Point mutants of a minibinder against a carboxypeptidase regulatory-like domain-containing protein

The target was a carboxypeptidase regulatory-like domain-containing protein from Bacteroidota.

Target sequence: MKNMKMTVLALGVMTAGLFAFKGLETGSIKGTVTPADGAVKAWALSATDTLKADIMNGAFEIVNVKPGDYRLIIEAKAPYKSTAKDGVSVKDAQPTDVGEIKLDQ

Starting binder sequence: SIPALVSRLWDLLTGEPSEESLRRYRALKARLKRRLKRDAGSPGIEEAIWFGTWASDAADRKFAEWEAANQ

This is the structural model for those sequences.
Amino acid sequence: MKNMKMTVLALGVMTAGLFAFKGLETGSIKGTVTPADGAVKAWALSATDTLKADIMNGAFEIVNVKPGDYRLIIEAKAPYKSTAKDGVSVKDAQPTDVGEIKLDQ
Amino acid sequence: SIPALVSRLWDLLTGEPSEESLRRYRALKARLKRRLKRDAGSPGIEEAIWFGTWASDAADRKFAEWEAANQ
């Protein structure tokens, strides 16, 4: 019966591990833009998803981002040009900080 | 897929304007509009509509300015 108890514990751990893994599936993409009032939205594009967040006081955080590789697009306002950052990699339950994005005209 | 069309719309918005890229843009815009209508109600569709509207408006202005300069 000792082996059966160990088997039940292993199944419980595997089930708990699957639940914990599902809870760690999403991350975020965050950063800032300069000047702080030069952009209005940040977009994350992947092979399967399109996500967005407003840029507030030059800061943004796109939440509920599945792990994967993204193109980050900053939707700027005149006179600034919209720009992209490719190769933004997102991992489970971790914010990905892209740092400061300086807008050009 | 819709995300791929959206990503290609960005490429056409930011690339050099030409007769060829304008033709590609018009075809892509038409294809994206049909796909968004067909897939209405799918998860993530609203974000694709928002991006597509913004990027299409910007691309329309870019190509219109290019055409005016090229006449």

All structures and binding outcomes described here were predicted by computation, and none was measured in an assay.

The starting design served as the initial reference. The first mutant changed binder aspartate 11 to serine in helix 1, where the aspartate formed a salt bridge with target Arg71. It ranked far worse. Ser11 still hydrogen-bonded to that arginine, suggesting that a neutral hydrogen bond could not replace the pairing of opposite charges.

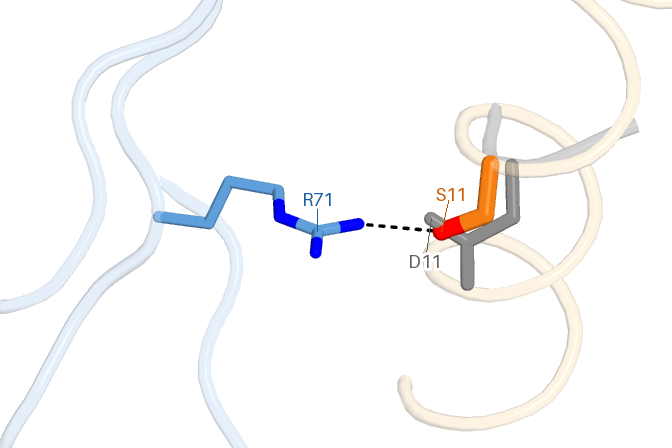
Binder aspartate 11 to serine beside target Arg71, with the old side chain in gray, the new one in orange and the target in blue. These views use one predicted model apiece and draw its polar contacts as dashes; some don't hold up in repeat predictions, and the text doesn't count them.

In helix 3, mutating binder glutamate 47 to tyrosine replaced a residue lying against target Thr50 and Lys52. This mutant was a much poorer predicted binder than the reference. It could not be placed reliably on the target, perhaps because the large ring suited this polar site badly.

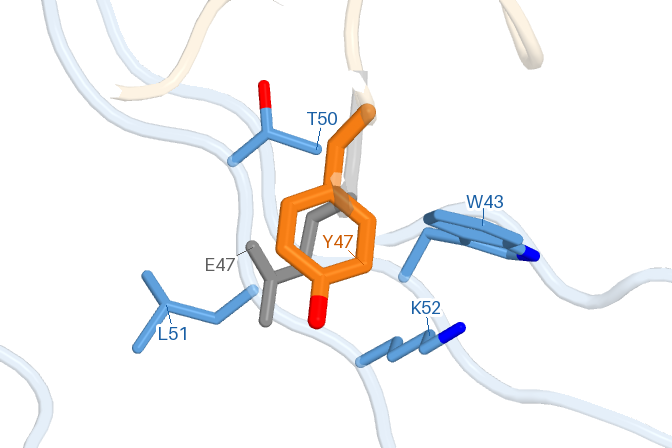
Binder glutamate 47 to tyrosine, with target Trp43, Thr50, Leu51 and Lys52.

Binder phenylalanine 51 to arginine altered a helix 3 residue that rested on target Trp43, Leu45 and Ile73. The mutation was predicted to diminish binding sharply. No dependable bound structure emerged, and the cost of burying a charge in this hydrophobic patch was a likely cause.

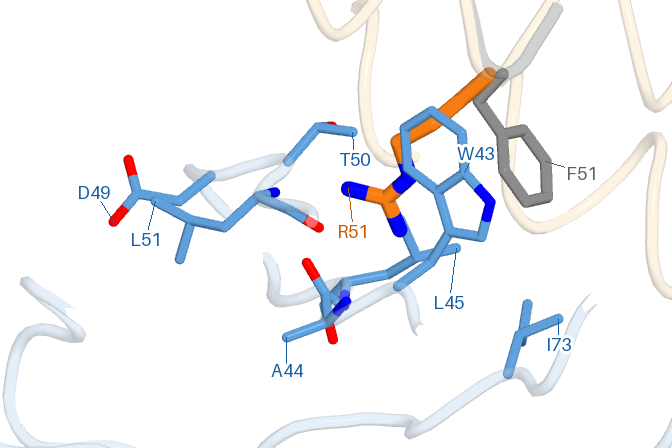
Binder phenylalanine 51 to arginine, overlaid on the reference pose near target Trp43, Leu45 and Ile73.

Binder tryptophan 10 to alanine removed a helix 1 ring that covered target Arg71, Ile73, Ser82, Thr83 and Ala84. The mutant ranked worse than the reference. Ala10 reached only target Ile73, while binder Thr14 gained contact with target Thr83 and Ala84, which may have partly offset the lost packing.

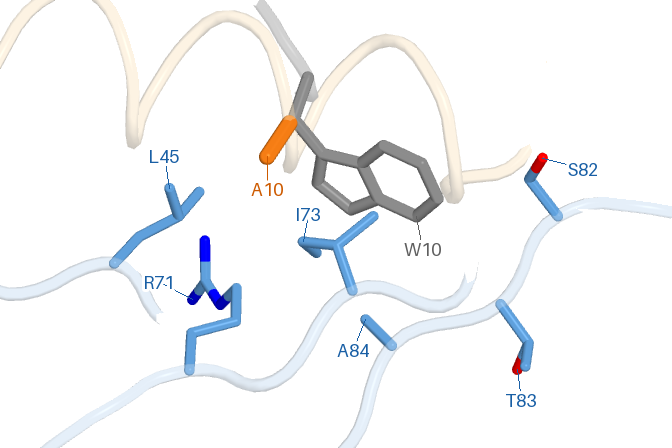
Binder tryptophan 10 to alanine, with target Arg71, Ile73, Ser82, Thr83 and Ala84.

Binder tryptophan 10 to methionine offered the same target surface a flexible, nonpolar chain in place of the ring. It underperformed severely in silico. Its position on the target was uncertain, and the result suggested that hydrophobicity alone was insufficient here.

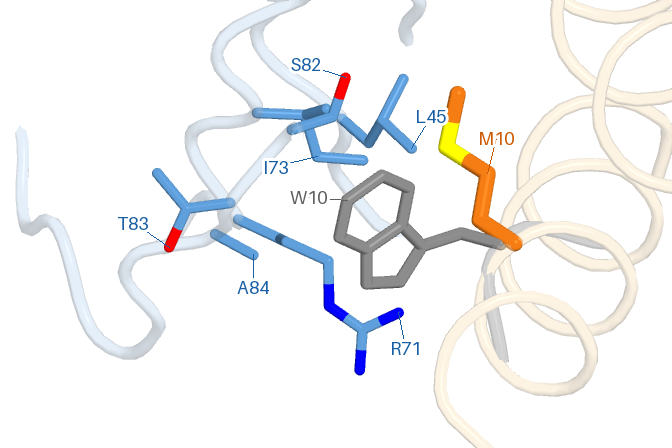
Binder tryptophan 10 to methionine, overlaid on the reference pose near target Ile73, Ser82, Thr83 and Ala84.

Another mutant, binder tryptophan 10 to isoleucine, exchanged the ring over target Ile73 and its neighbors for a branched aliphatic group. Predicted binding fell steeply. The complex could not be modelled with confidence, possibly because a branched side chain fitted poorly where a flat one had lain.

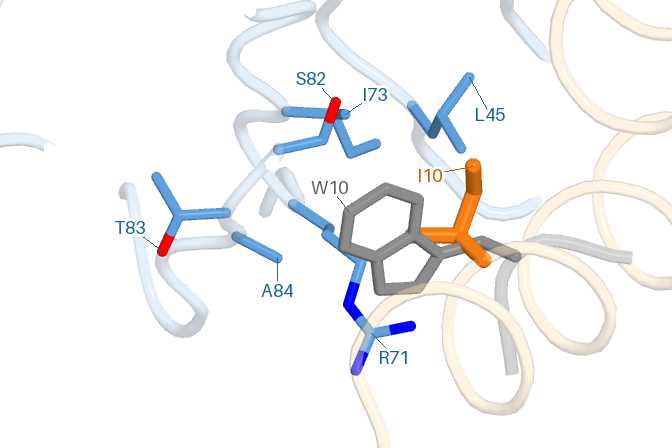
Binder tryptophan 10 to isoleucine, with target Ile73, Ser82, Thr83 and Ala84.

Binder tryptophan 10 to threonine put a small, branched, polar residue at the same site. This mutant ranked far below the reference and had no well-defined binding mode. Lost ring packing probably contributed, although the contacts did not establish why threonine, isoleucine and methionine all cost more than alanine.

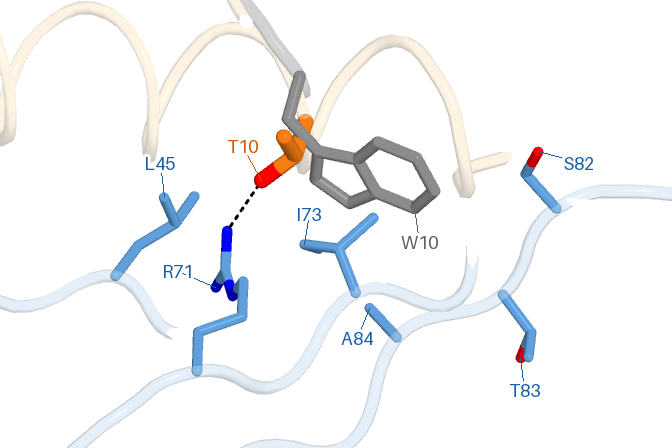
Binder tryptophan 10 to threonine, with target Ile73, Ser82, Thr83 and Ala84.

Binder phenylalanine 51 to tryptophan enlarged the ring facing target Trp43, Leu45 and Ile73. The result was a far poorer predicted binder. Without a trustworthy structure its contacts were unknown, but the site appeared to be selective for size and shape as well as nonpolar character.

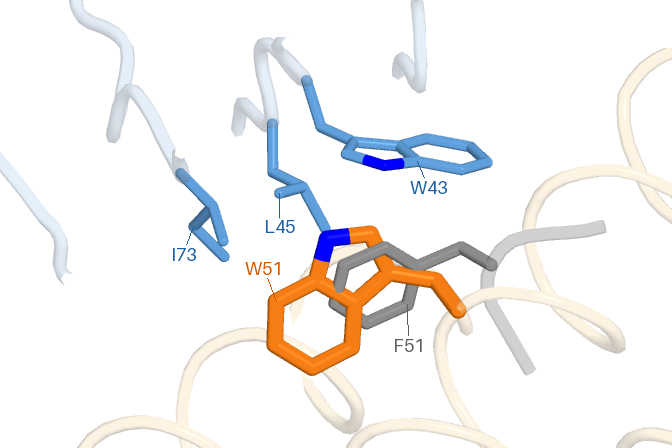
Binder phenylalanine 51 to tryptophan, with target Trp43, Leu45 and Ile73.

Further along helix 3, binder tryptophan 54 to arginine replaced a ring touching target Ile73, Glu75 and Ser82. It ranked much worse than the reference. No reliable placement was found, and any attraction to the target glutamate apparently failed to make up for the missing ring.

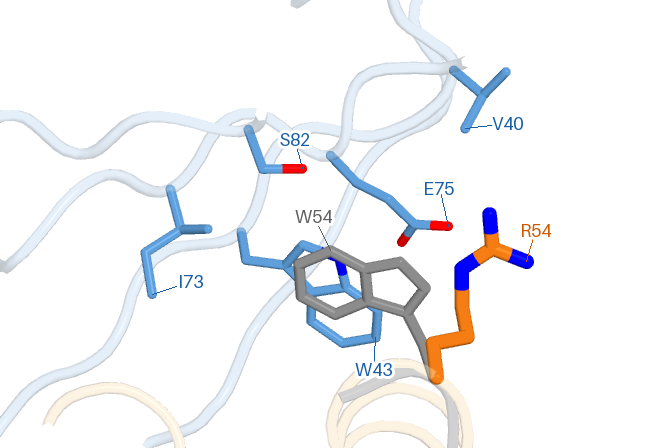
Binder tryptophan 54 to arginine, overlaid on the reference pose near target Ile73, Glu75 and Ser82.

Binder tryptophan 10 to phenylalanine reduced the size of the ring spanning target Arg71, Ile73, Ser82, Thr83 and Ala84. The mutant outperformed the starting design in silico and became the reference. Phe10 kept all of those partners except Arg71. Given the losses with alanine, methionine, isoleucine and threonine, this surface seemed to favor a flat aromatic group, with the smaller ring perhaps fitting more comfortably.

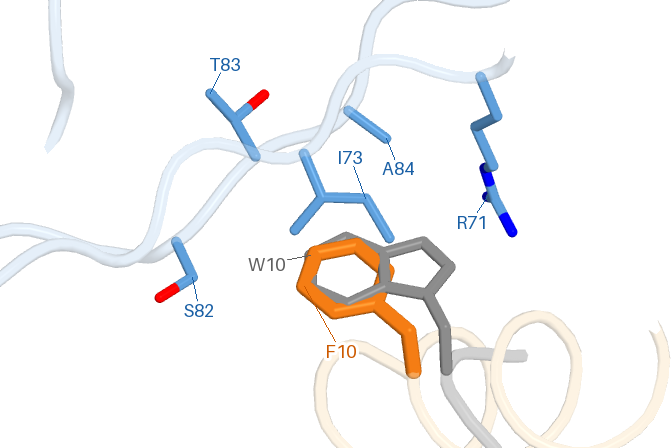
Binder tryptophan 10 to phenylalanine, with target Arg71, Ile73, Ser82, Thr83 and Ala84.

Binder tryptophan 54 to arginine was then made in the Phe10 reference, where the tryptophan hydrogen-bonded to target Glu75 and lay against Glu75 and Ser82. The mutation was predicted to diminish binding greatly. Arg54 packed against target Glu75 and formed a salt bridge with it, but did not touch Ser82. An ion pair was probably worth less here than the broad face of the indole ring.

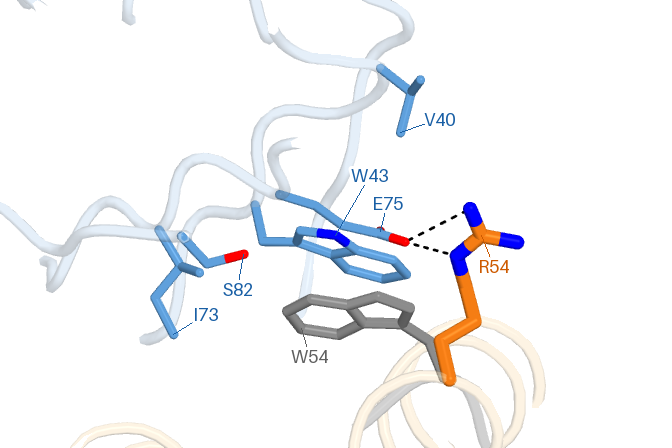
Binder tryptophan 54 to arginine, with target Trp43, Ile73, Glu75 and Ser82.

Binder glutamate 47 to asparagine shortened and neutralized a side chain that, in this reference, touched only target Thr50. The mutant was a better predicted binder and took over as the reference, carrying Phe10 and Asn47. The asparagine nestled against target Thr50 and Lys52, hydrogen-bonding to the Thr50 backbone and to Lys52. Its compact amide, which can both donate and accept hydrogen bonds, seemed well matched to this target strand.

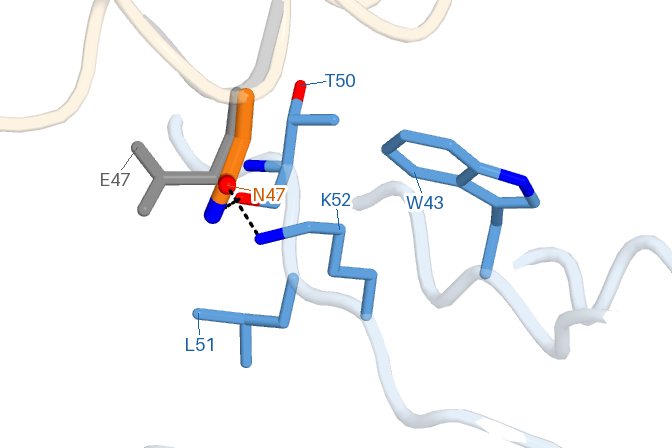
Binder glutamate 47 to asparagine, with target Trp43, Thr50, Leu51 and Lys52.

In helix 1, binder serine 7 to valine changed a residue that hydrogen-bonded to target Arg71 through both its backbone and its side chain. This mutant ranked far worse. Val7 and binder Phe51 gained contact with target Leu45, but the bonds from position 7 to the arginine disappeared. The added nonpolar packing apparently could not compensate for them.

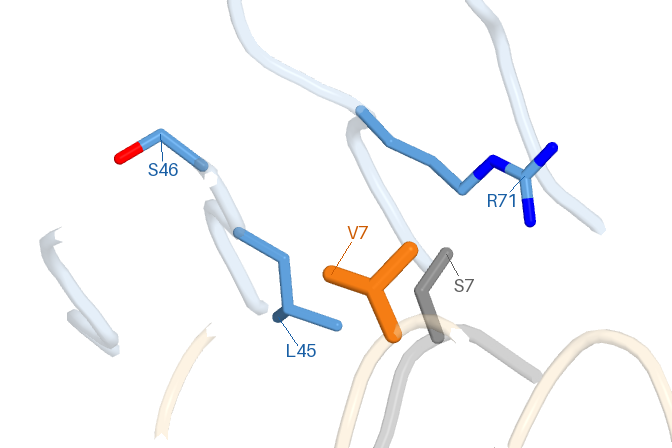
Binder serine 7 to valine, with target Leu45, Ser46 and Arg71.

Binder asparagine 47 to tyrosine replaced the amide bonded to target Thr50 and Lys52. It underperformed the reference by a wide margin in silico. Tyr47 touched both residues but hydrogen-bonded to neither, while binder Trp54 gained a hydrogen bond to target Glu75. Tyrosine had also fared badly against glutamate, so its bulk probably mattered in addition to the lost bonds.

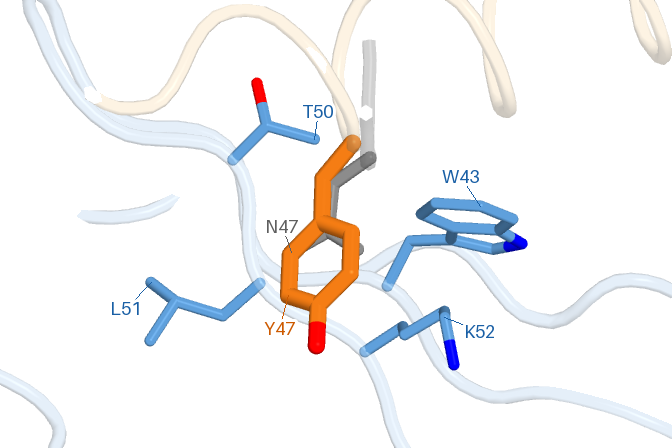
Binder asparagine 47 to tyrosine, with target Trp43, Thr50, Leu51 and Lys52.

Binder alanine 48 to tyrosine enlarged a helix 3 residue that only grazed target Thr50. The mutant was a much poorer predicted binder. Tyr48 hydrogen-bonded to the backbone of target Thr48, Asp49 and Thr50 and pressed against Asp49 and Thr50, and binder Phe51 reached target Leu45. However, binder Ser1, Pro3 and Trp50 lost their contacts with target Ala47, Asp49 and Lys41, respectively. Making room for the ring may have shifted the binder at the expense of the wider interface.

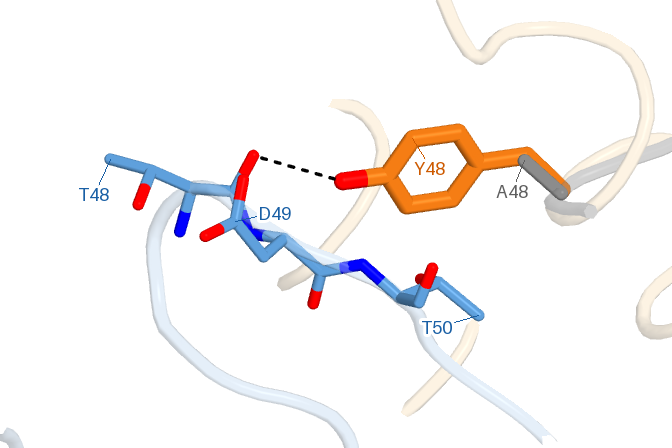
Binder alanine 48 to tyrosine, with target Thr48, Asp49 and Thr50.

Binder tryptophan 50 to phenylalanine trimmed a helix 3 ring that contacted target Lys41, Trp43 and Lys52. Predicted binding was essentially unchanged, and the reference was kept. Phe50 touched only target Lys52, which suggested that the extra reach of tryptophan contributed little.

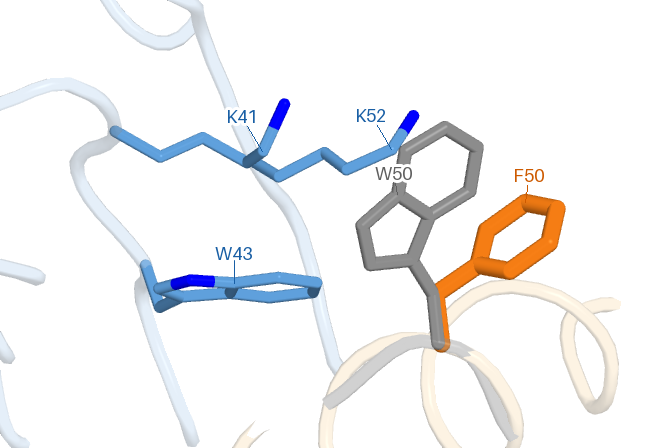
Binder tryptophan 50 to phenylalanine, with target Lys41, Trp43 and Lys52.

Binder aspartate 11 to tyrosine substituted a neutral aromatic group for the salt-bridge partner of target Arg71. The mutant ranked far worse, and its bound arrangement remained unresolved. Together with the serine result, this pointed to a need for negative charge at position 11.

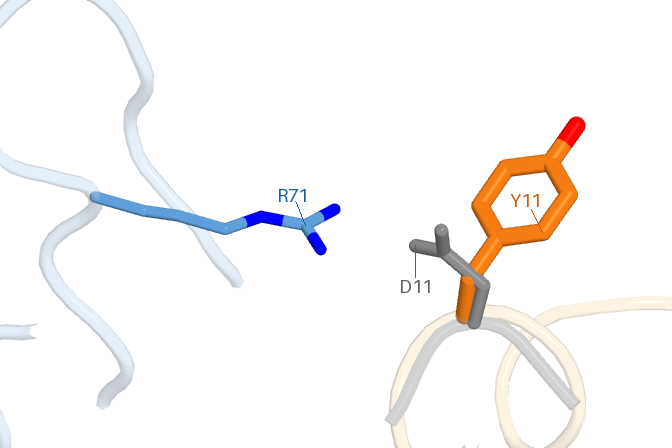
Binder aspartate 11 to tyrosine, overlaid on the reference pose near target Arg71.

Binder valine 6 to leucine lengthened a helix 1 side chain that sat against target Leu45. The mutation was predicted to boost binding and joined Phe10 and Asn47 in a new reference. Leu6 contacted target Thr50 instead, while binder Phe51 gained packing on target Leu45. The longer chain may have filled the space between the proteins better. The Phe51 contact alone was an uncertain explanation, since it had also appeared in mutants that ranked far worse.

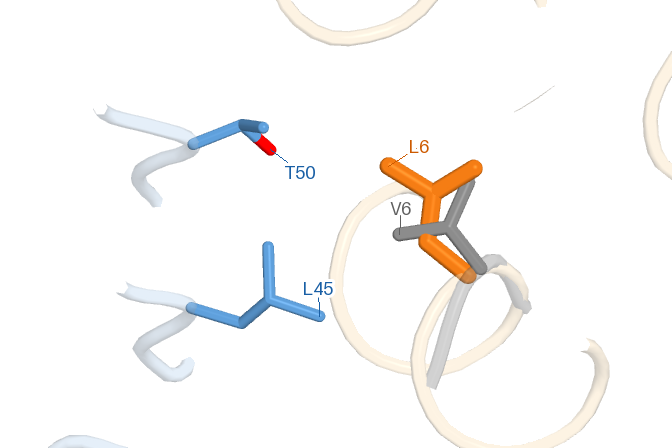
Binder valine 6 to leucine, with target Leu45 and Thr50.

Near the start of helix 1, binder proline 3 to asparagine replaced a ring resting on the target loop at Ala47, Thr48 and Asp49. The mutant ranked about level with the reference and was not carried forward. Asn3 stayed against target Ala47 and Thr48 and hydrogen-bonded to Thr50 and to the backbone of Ser46 and Asp49, but binder Ser1 lost its bond to the target Ala47 backbone. That loss, and the cost of stripping water from polar groups, may have cancelled the gains.

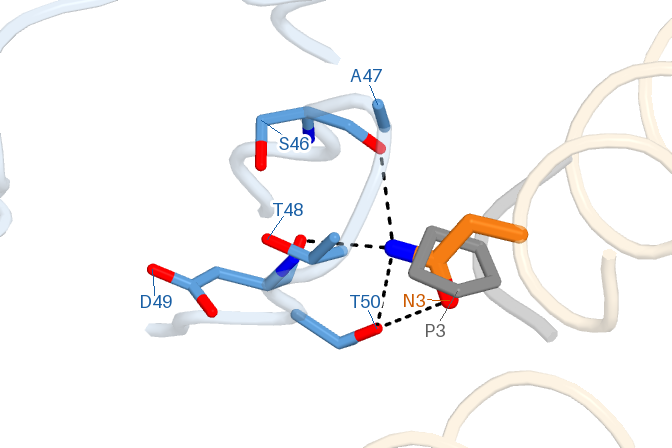
Binder proline 3 to asparagine, with target Ser46, Ala47, Thr48, Asp49 and Thr50.

The best design overall combined valine 6 to leucine, tryptophan 10 to phenylalanine and glutamate 47 to asparagine. It ranked far better than the starting binder, and its interface was predicted with confidence.

Final binder sequence: SIPALLSRLFDLLTGEPSEESLRRYRALKARLKRRLKRDAGSPGIENAIWFGTWASDAADRKFAEWEAANQ

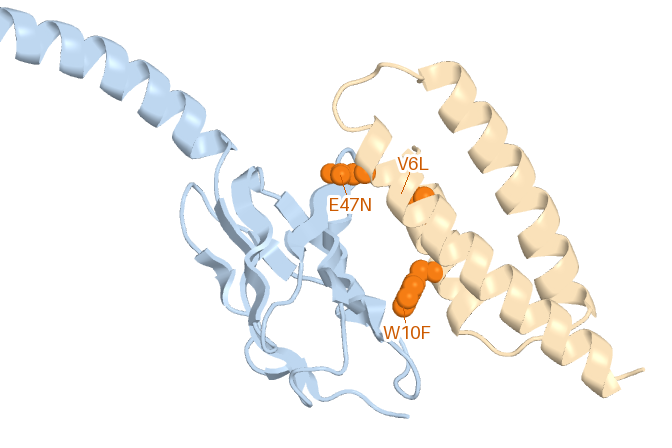
The whole final complex, with the target in pale blue, the binder in pale orange and the side chains that differ from the start as orange spheres.

Taken together, the predictions favored a binder whose helices 1 and 3 laid aromatic rings of the appropriate size across the target strands. Phenylalanine was preferred at binder position 10, over target Ile73, Ser82, Thr83 and Ala84, and at position 51, over target Trp43, Leu45 and Ile73. Tryptophan was preferred at position 54, against target Ile73, Glu75 and Ser82. The favored polar contacts came from binder Ser7 and Asp11, which held target Arg71, and from a short amide at position 47, which bonded to target Thr50 and Lys52. Leucine ranked above valine at binder position 6, whereas position 3 tolerated asparagine and position 50 tolerated phenylalanine.

The predictions disfavored removing the hydroxyl at binder position 7 or the charge at 11, placing the tested nonaromatic residues at 10, 51 or 54, and adding bulky rings at 47 or 48 or a larger one at 51. New hydrogen bonds or salt bridges did not by themselves improve predicted binding when they came at the cost of established contacts.